# A nanobody against a DUF7660 protein

The target is a small DUF7660 domain-containing protein from Bacillota; the sequence used may be just one domain of it. Its site spans helices and adjoining loops, mixing hydrophobic side chains with acidic ones.

Target sequence: MDILERAGTVESREDMVQFISHLIKDYQQNKKEWANMSLEEFLSGMESWIEDCDNMLADLEGVDWNLFATILIAGSRYE

Starting nanobody: QVQLQESGGGLVQAGGSLRLSCAASGNTYSIIIYGWYRQAPGKEREFVAAILVGGRTKYADSVKGRFTISRDNAKNTVYLQMNSLKPEDTAVYYCASGPHGYWGQGTQVTVSS

A model of the two together, with the target as the first chain:
């Protein structure tokens, strides 16, 4: 299961802990898929995605574990 | 670089169904949101549906309950299942990757009465 598919399965606190563990391994093993490799780039990816997301969705209602996993994915690759 | 190619459009009778596909190629692992938009002649492009990489979906009110967006990550493909089609659904449908603005060329959907 690739890291994008794993993000889709995150529904709970426990799922998030496991997801972050897999995300760390993804960073170590799939660097070419990470557009944002420094801490600053990762944080900027999260910031930019959160700011921009309204352009595709009318409203992001209800922050939950699934949305948080999506934001972490954005940190890794949103430019 | 991301390229998006829509397919599955066509002519259908009111009440019928179509399934649109959007195949993505290039740096697809950078795509966080896929969206479908549509544009009828003489009108502005309007939002139809979106799916986040985490699976969350959003729909325009006009299509809720009739359209379903889905994603197959292994195939780098996003789908729009359109049921209970109406003449007002007639438009060119565009796949988009968001929010950086990559767009496909569009596929025509025509719903006859």
């Amino acid at each position: 299961m690739d890291i994008l598919e794993r993000a889709g399965t995150v529904e709970s606190r426990e799922d998030m802990v496991q997801f972050i563990s897999h995300l760390i391994k993804d960073y170590q093993q799939n660097k070419k898929e990470w557009a944002n490799m420094s801490l600053e780039e990762f944080l900027s990816g999260m910031e930019s995605w959160i700011e921009d997301c309204d352009n595709m969705l009318a409203d992001l209602e209800g922050v939950d574990w699934n949305l948080f996993a999506t934001i972490l994915i954005a940190g890794s690759r949103y430019e | 670089q991301v390229q998006l190619q829509e397919s599955g459009g066509g002519l259908v009778q009111a009440g019928g169904s179509l399934r649109l596909s959007c195949a993505a190629s290039g740096n697809t692992y950078s795509i966080i949101i896929y969206g479908w938009y549509r544009q009828a002649p003489g009108k502005e492009r309007e939002f139809v549906a979106a799916i986040l990489v985490g699976g969350r979906t959003k729909y325009a009110d006009s299509v809720k309950g009739r359209f379903t967006i889905s994603r197959d990550n292994a195939k780098n493909t996003v789908y729009l299942q359109m049921n209970s089609l109406k003449p007002e659904d007639t438009a060119v449908y565009y796949c988009a990757s968001g929010p950086h603005g990559y767009w496909g060329q569009g596929t025509q959907v025509t719903v006859s009465s």

All structures and binding changes here were computed rather than measured. Numbering runs sequentially along each chain, without an antibody scheme. Substitutions were always in the binder, and each candidate was built on the current lead, the best design so far.

## CDR1 and CDR3 along the helices

The first candidate carried Y29→L/I33→F in CDR1, where Y29 had rested against target E33 and I33 against target M56. Predicted binding was diminished. The model could not place the binder reliably, leaving either substitution a possible cause.

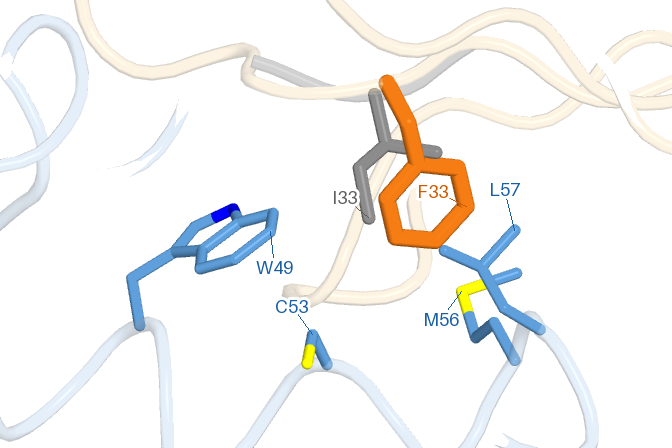
I33→F near target W49, C53, M56 and L57, with the old side chain gray, the new one orange and target residues blue. Throughout, dashed lines are the polar contacts of just the one model drawn; some don't hold up in repeat predictions, and the text doesn't count them.

G54→D/P99→S changed a CDR2 glycine whose backbone hydrogen-bonded to target N66 and T70, and a CDR3 proline lying against target D52 and Y78. Predicted affinity fell sharply, and no dependable pose emerged. Adding a negative charge near an acidic target may have contributed.

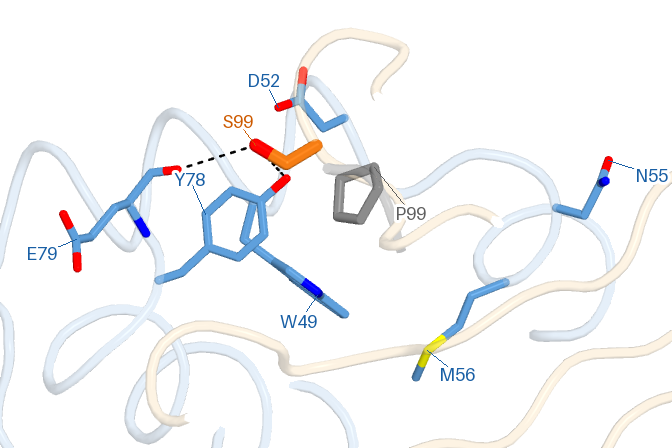
P99→S with target W49, D52, N55, M56, Y78 and E79.

I32→L/P99→H revisited that proline and replaced an isoleucine touching target W49, I73, A74, R77 and Y78. Versus the starting design, it was predicted to bind better, and it became the current lead. L32 sat against target W49, T70, I73 and A74, while H99 kept Y78. Framework residues Y37 and F47 gained target D59, and binder L52 reached target L67. The pair may have seated the whole face better, though neither substitution was tested alone.

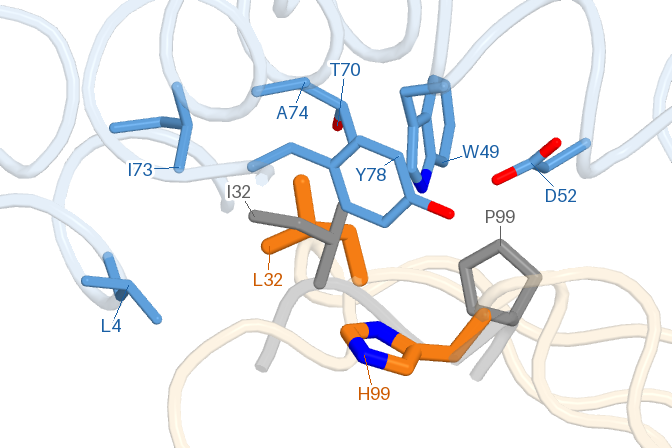
I32→L/P99→H with target W49, D52, T70, I73, A74 and Y78.

In the new lead, I33 contacted target W49 and M56, and H100 hydrogen-bonded to target D52. With I33→N/H100→Y, predicted binding went down. The pose shifted: N33 met target L57, Y100 only grazed the target, and Y37 and F47 lost target D59. A polar amide probably suited the hydrophobic patch poorly, although the histidine's bond was also gone.

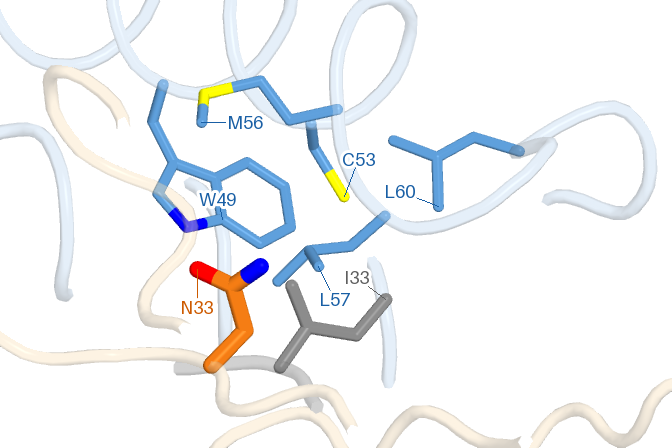
I33→N with target W49, C53, M56, L57 and L60.

G54→K/H99→F replaced a glycine now just brushing target A7, G8 and N66, and the histidine against target Y78. Relative to the lead, it was expected to bind far worse. Without a trustworthy pose, the loss could not be traced to either position.

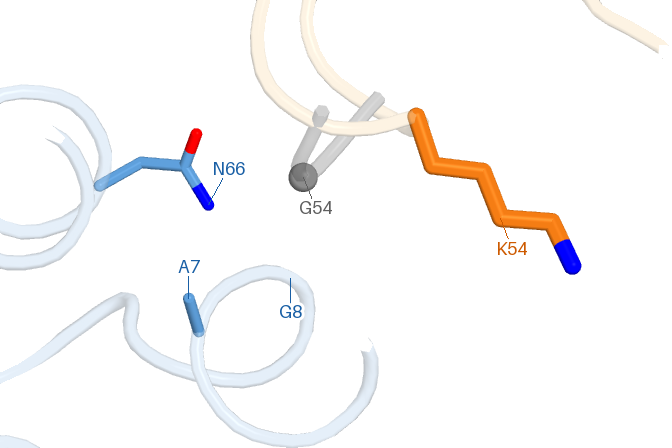
G54→K laid onto the earlier design's pose, with target A7, G8 and N66.

Y34→D altered a tyrosine that only skimmed target M56. Modelled binding was weakened. D34 found no stable partner, and CDR2 lost packing against target E61, D64 and L67. Since the tyrosine had touched so little, the effect was probably indirect, through loop support or charge.

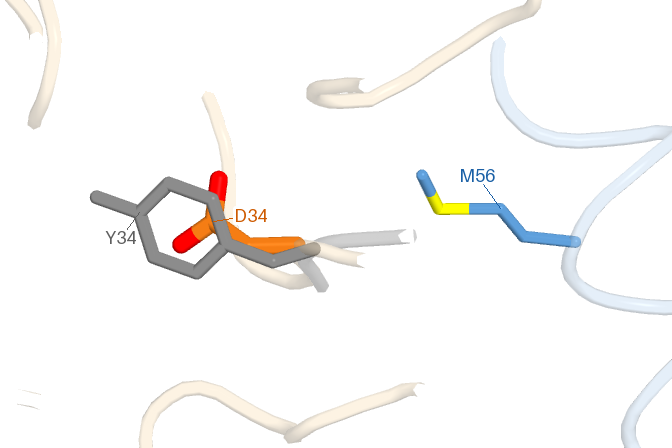
Y34→D beside target M56.

## CDR2, CDR1 and the acidic loop

Y29→R/G54→A/R56→G changed the same glycine, a tyrosine hydrogen-bonded to target E79, and an arginine bonded to the target's G62 backbone and salt-bridged to D64. Predicted affinity was about unchanged, and the lead stayed. R29 paired with target E33, A54 touched target A7, and the backbones of A54 and G56 bonded to target N66. These gains may have offset the lost bridges from R56 and K58.

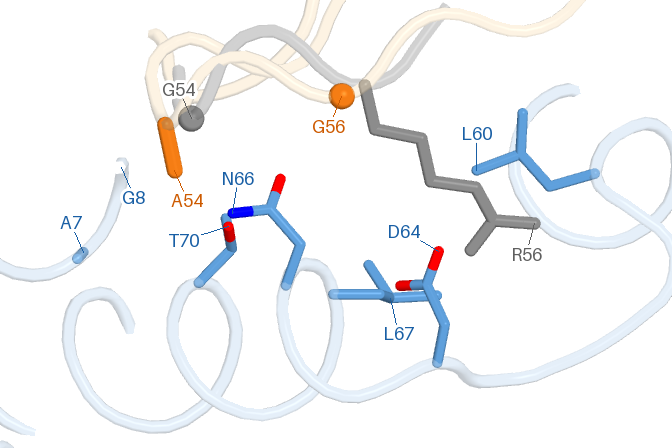
R56→G/G54→A with target A7, G8, L60, D64, N66 and L67.

I33→V/Y34→E/S97→G altered the isoleucine against target W49 and M56, plus two residues at the fringe of M56. Versus the lead, it was predicted to bind worse. The local contacts hardly changed and did not explain why, although an acid at position 34 had again accompanied a loss.

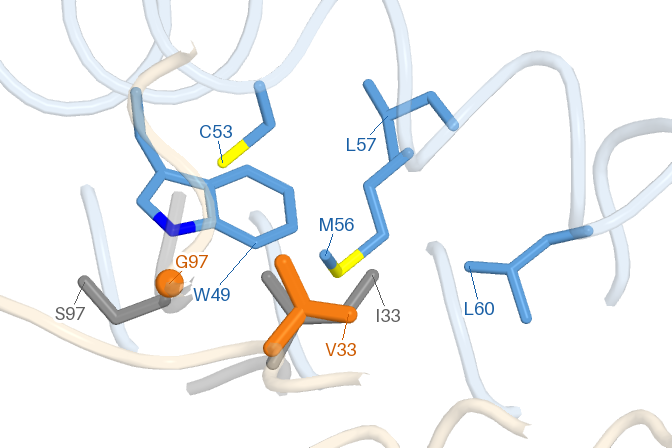
I33→V/S97→G with target W49, C53, M56, L57 and L60.

G54→L, on its own, added bulk where glycine had lightly met target A7, G8 and N66. Predicted binding moved downward. The leucine lay against target E5, perhaps a poor partner for a hydrophobic side chain in this pose.

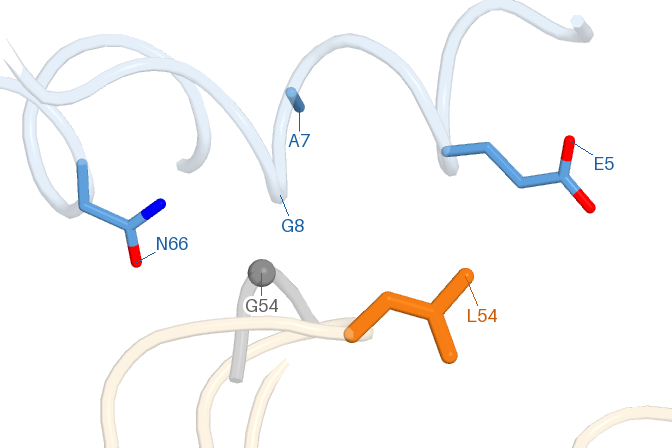
G54→L with target E5, A7, G8 and N66.

K58→N/H100→N replaced a lysine that touched target L60 and salt-bridged to E61, and the histidine bonded to target D52. Relative to the lead, it probably bound about the same, by prediction, and was not kept. N58 retained the packing and bonded to the target's D59 backbone, while N100 had no lasting contact. Both original polar links therefore seemed replaceable here.

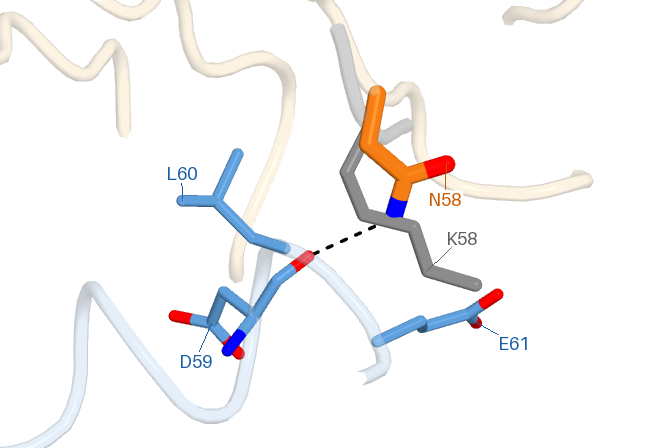
K58→N with target D59, L60 and E61.

## The surface around target W49, M56 and L60

I33→F/G98→W/G101→Q enlarged the isoleucine against target W49 and M56 and two CDR3 glycines. G98 had skimmed target D52, C53, M56 and Y78, and G101 only D52. Predicted binding was greatly diminished, with no reliable placement. Crowding was a plausible cause, since a glycine with many near neighbours may have little room to grow.

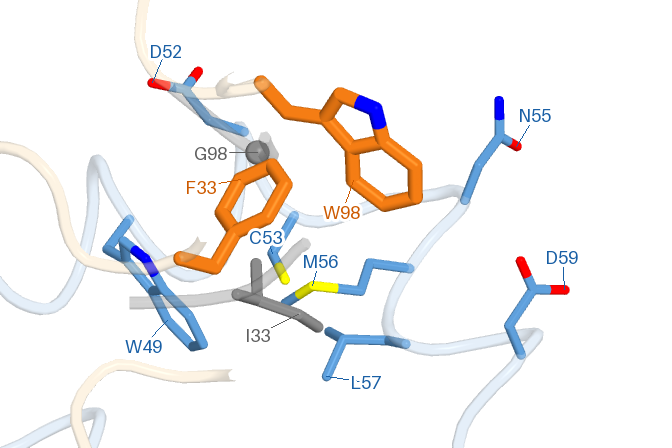
G98→W/I33→F with target W49, D52, C53, M56 and L57.

L52→A/G98→I/H99→P changed that same G98, the leucine against target L60 and L67, and the histidine against target Y78. Computed affinity dropped steeply, and the pose was unresolved. Lost hydrophobic packing and a more constrained CDR3 could both have mattered.

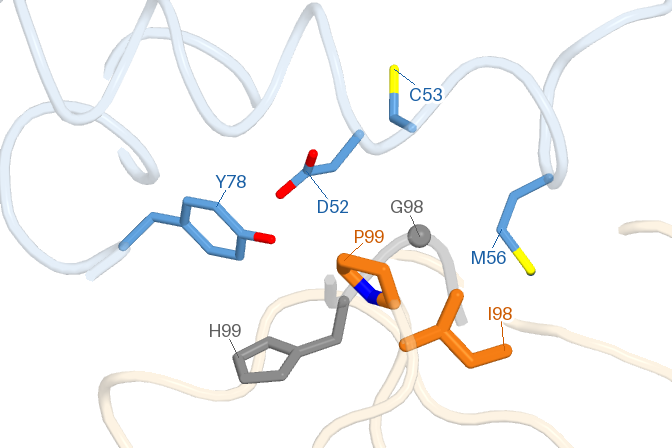
H99→P/G98→I with target D52, C53, M56 and Y78.

L52→G/H100→L removed the side chain touching target L60 and L67 and the one bonded to target D52. Versus the lead, it was predicted to bind far worse, again without a credible pose. Because H100 had been replaced before at no net cost, losing L52 was the likelier cause, though unproven.

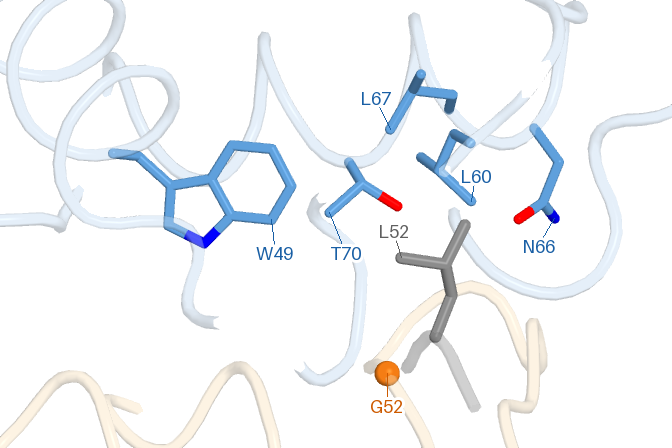
L52→G with target W49, L60, N66, L67 and T70.

I33→L/L52→I/G54→P exchanged isomers at the contacts with target W49/M56 and L60/L67, and stiffened the glycine near target G8. The predicted direction of binding was downward. L33 kept only target M56, I52 moved to target W49 and L57, and P54 scarcely touched G8. Y37 also lost its bond to target D59. Side-chain shape may have mattered as well as hydrophobicity, but the proline confounded that reading.

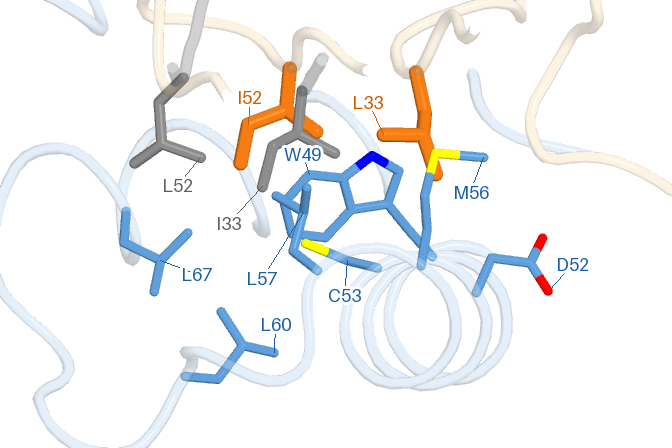
L52→I/I33→L with target W49, M56, L57, L60 and L67.

## CDR2 near target D64 and N66

R56→N shortened the arginine that engaged the target's G62 backbone and D64. Relative to the lead, it was expected to bind far better, and it became the current lead. N56 bonded to the target's G8 backbone and lay against G8 and N66. Binder K58 switched its salt bridge from target E61 to D64, while F47 gained target L60 and L52 gained target N66. The shorter residue apparently let its neighbours settle differently while D64 stayed paired.

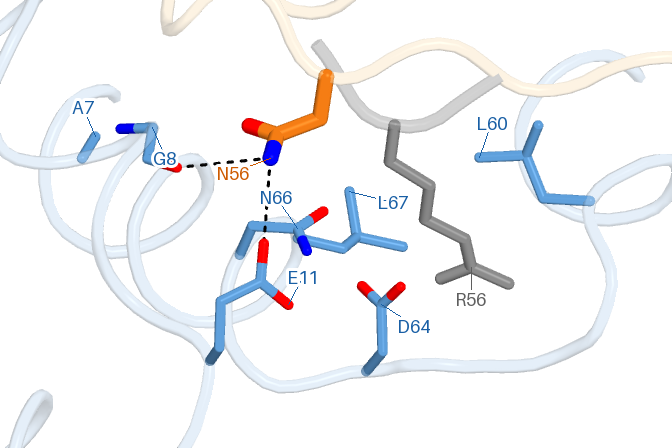
R56→N with target A7, G8, E11, L60, D64 and N66.

G54→L/K58→N replaced a glycine now grazing target L4, E5 and G8, and the lysine engaging target L60, D64 and N66. Predicted binding was greatly diminished. L54 touched target L4 and N58 bonded to the target's D59 backbone, but the salt bridge vanished and N56 traded target G8 for D64. K58 may have mattered more once R56 was gone, although G54→L had also been costly alone.

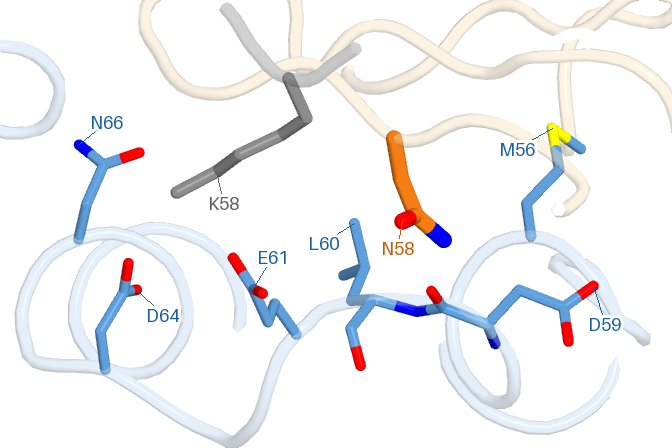
K58→N with target M56, D59, L60, E61, D64 and N66.

Y34→M/G54→L/N56→R changed the tyrosine at the edge of target M56, the same glycine, and the asparagine against target G8 and N66. Predicted affinity improved, making this the current lead. In a shifted pose, L54 met target A69 and I73 and bonded through its backbone to N66. R56 bridged to target D64 and bonded to the L60 and G62 backbones, while T28 and Y29 reached target D2, I3 and L4.

This sequence differed from the earlier, weaker G54→L candidate only by Y34→M, so methionine made the difference in that background. M34 itself hardly touched target M56; it may have acted indirectly, allowing a pose that gave L54 hydrophobic partners.

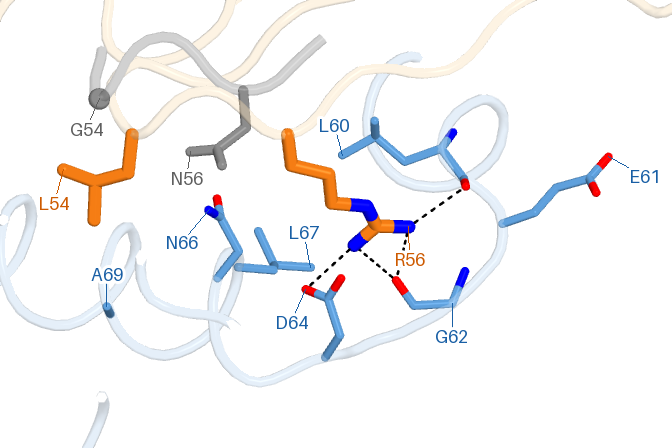
N56→R/G54→L with target L60, G62, D64, N66 and A69.

## CDR3 beside target D52 and Y78

G98→R put a long side chain where glycine had skimmed target D52, C53, M56 and Y78. Versus the lead, it was predicted to bind far worse. R98 lay against target Y78 and hydrogen-bonded to it, but H100 lost target D52. The added bulk probably disturbed the fit of CDR3.

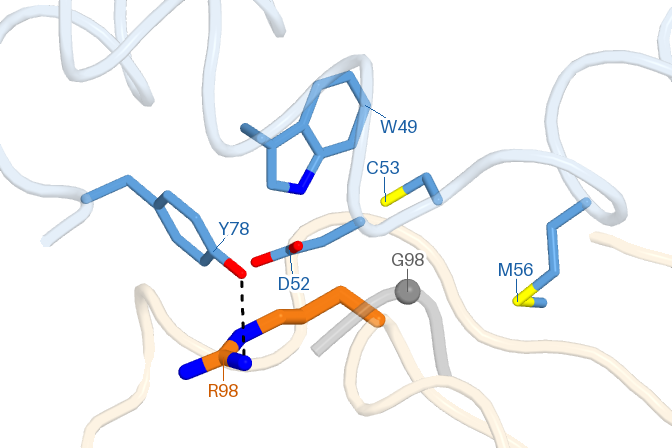
G98→R with target W49, D52, C53, M56 and Y78.

R56→K/G98→E/G101→R changed the arginine bridged to target D64 and both glycines near target D52. Predicted binding declined. K56 kept the bridge but lost the bond to the target's L60 backbone. E98 bonded to target W49 and pressed against acidic D52, while R101 found no steady partner. Packing by T28, Y37 and L52 was partly lost. Crowding or repulsion at position 98 may have outweighed its new contacts.

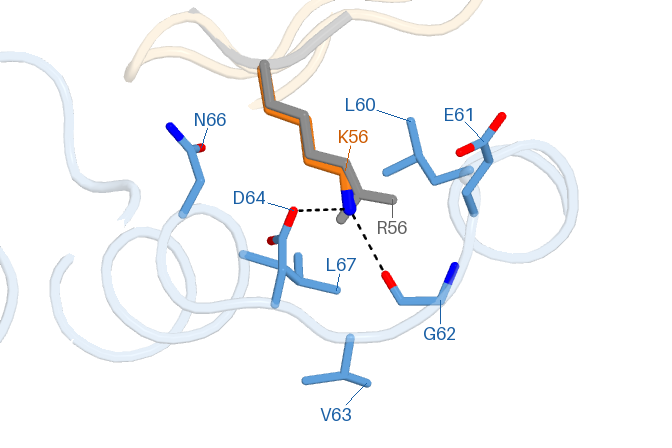
R56→K with target L60, G62, D64, N66 and L67.

## What the target wants from a binder

The best design overall carried I32→L/Y34→M/G54→L/P99→H, with position 56 back at arginine. It had a confidently modelled interface and was predicted to bind far better than the start.

Final sequence: QVQLQESGGGLVQAGGSLRLSCAASGNTYSILIMGWYRQAPGKEREFVAAILVLGRTKYADSVKGRFTISRDNAKNTVYLQMNSLKPEDTAVYYCASGHHGYWGQGTQVTVSS

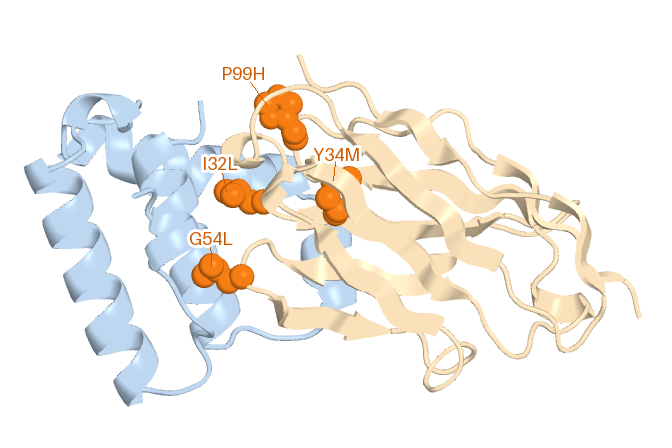
The whole final complex, with the target pale blue, the binder pale orange and side chains that differ from the start as orange spheres.

The predictions favored an aliphatic core: binder L32 against target W49, I73 and A74, I33 against target W49 and M56, and L52 against target L60 and L67. Leucine at 54 helped form the best interface alongside M34, but every candidate pairing it with Y34 fell back.

Around that core, the best model placed binder Y29 against target D2, I3, L4 and R77, Y37 and F47 against target D59, H99 against target Y78 and H100 against target D52. The predictions also favored a positive side chain within reach of target D64, either R56 or, with asparagine at 56, K58.

They disfavored replacing G98, and candidates with an acid at 34, a charge at 54, a shrunken residue at 52 or any replacement of I33 all fared worse. Most of those carried several substitutions, so the firmest warnings were the isolated ones, Y34→D and G98→R.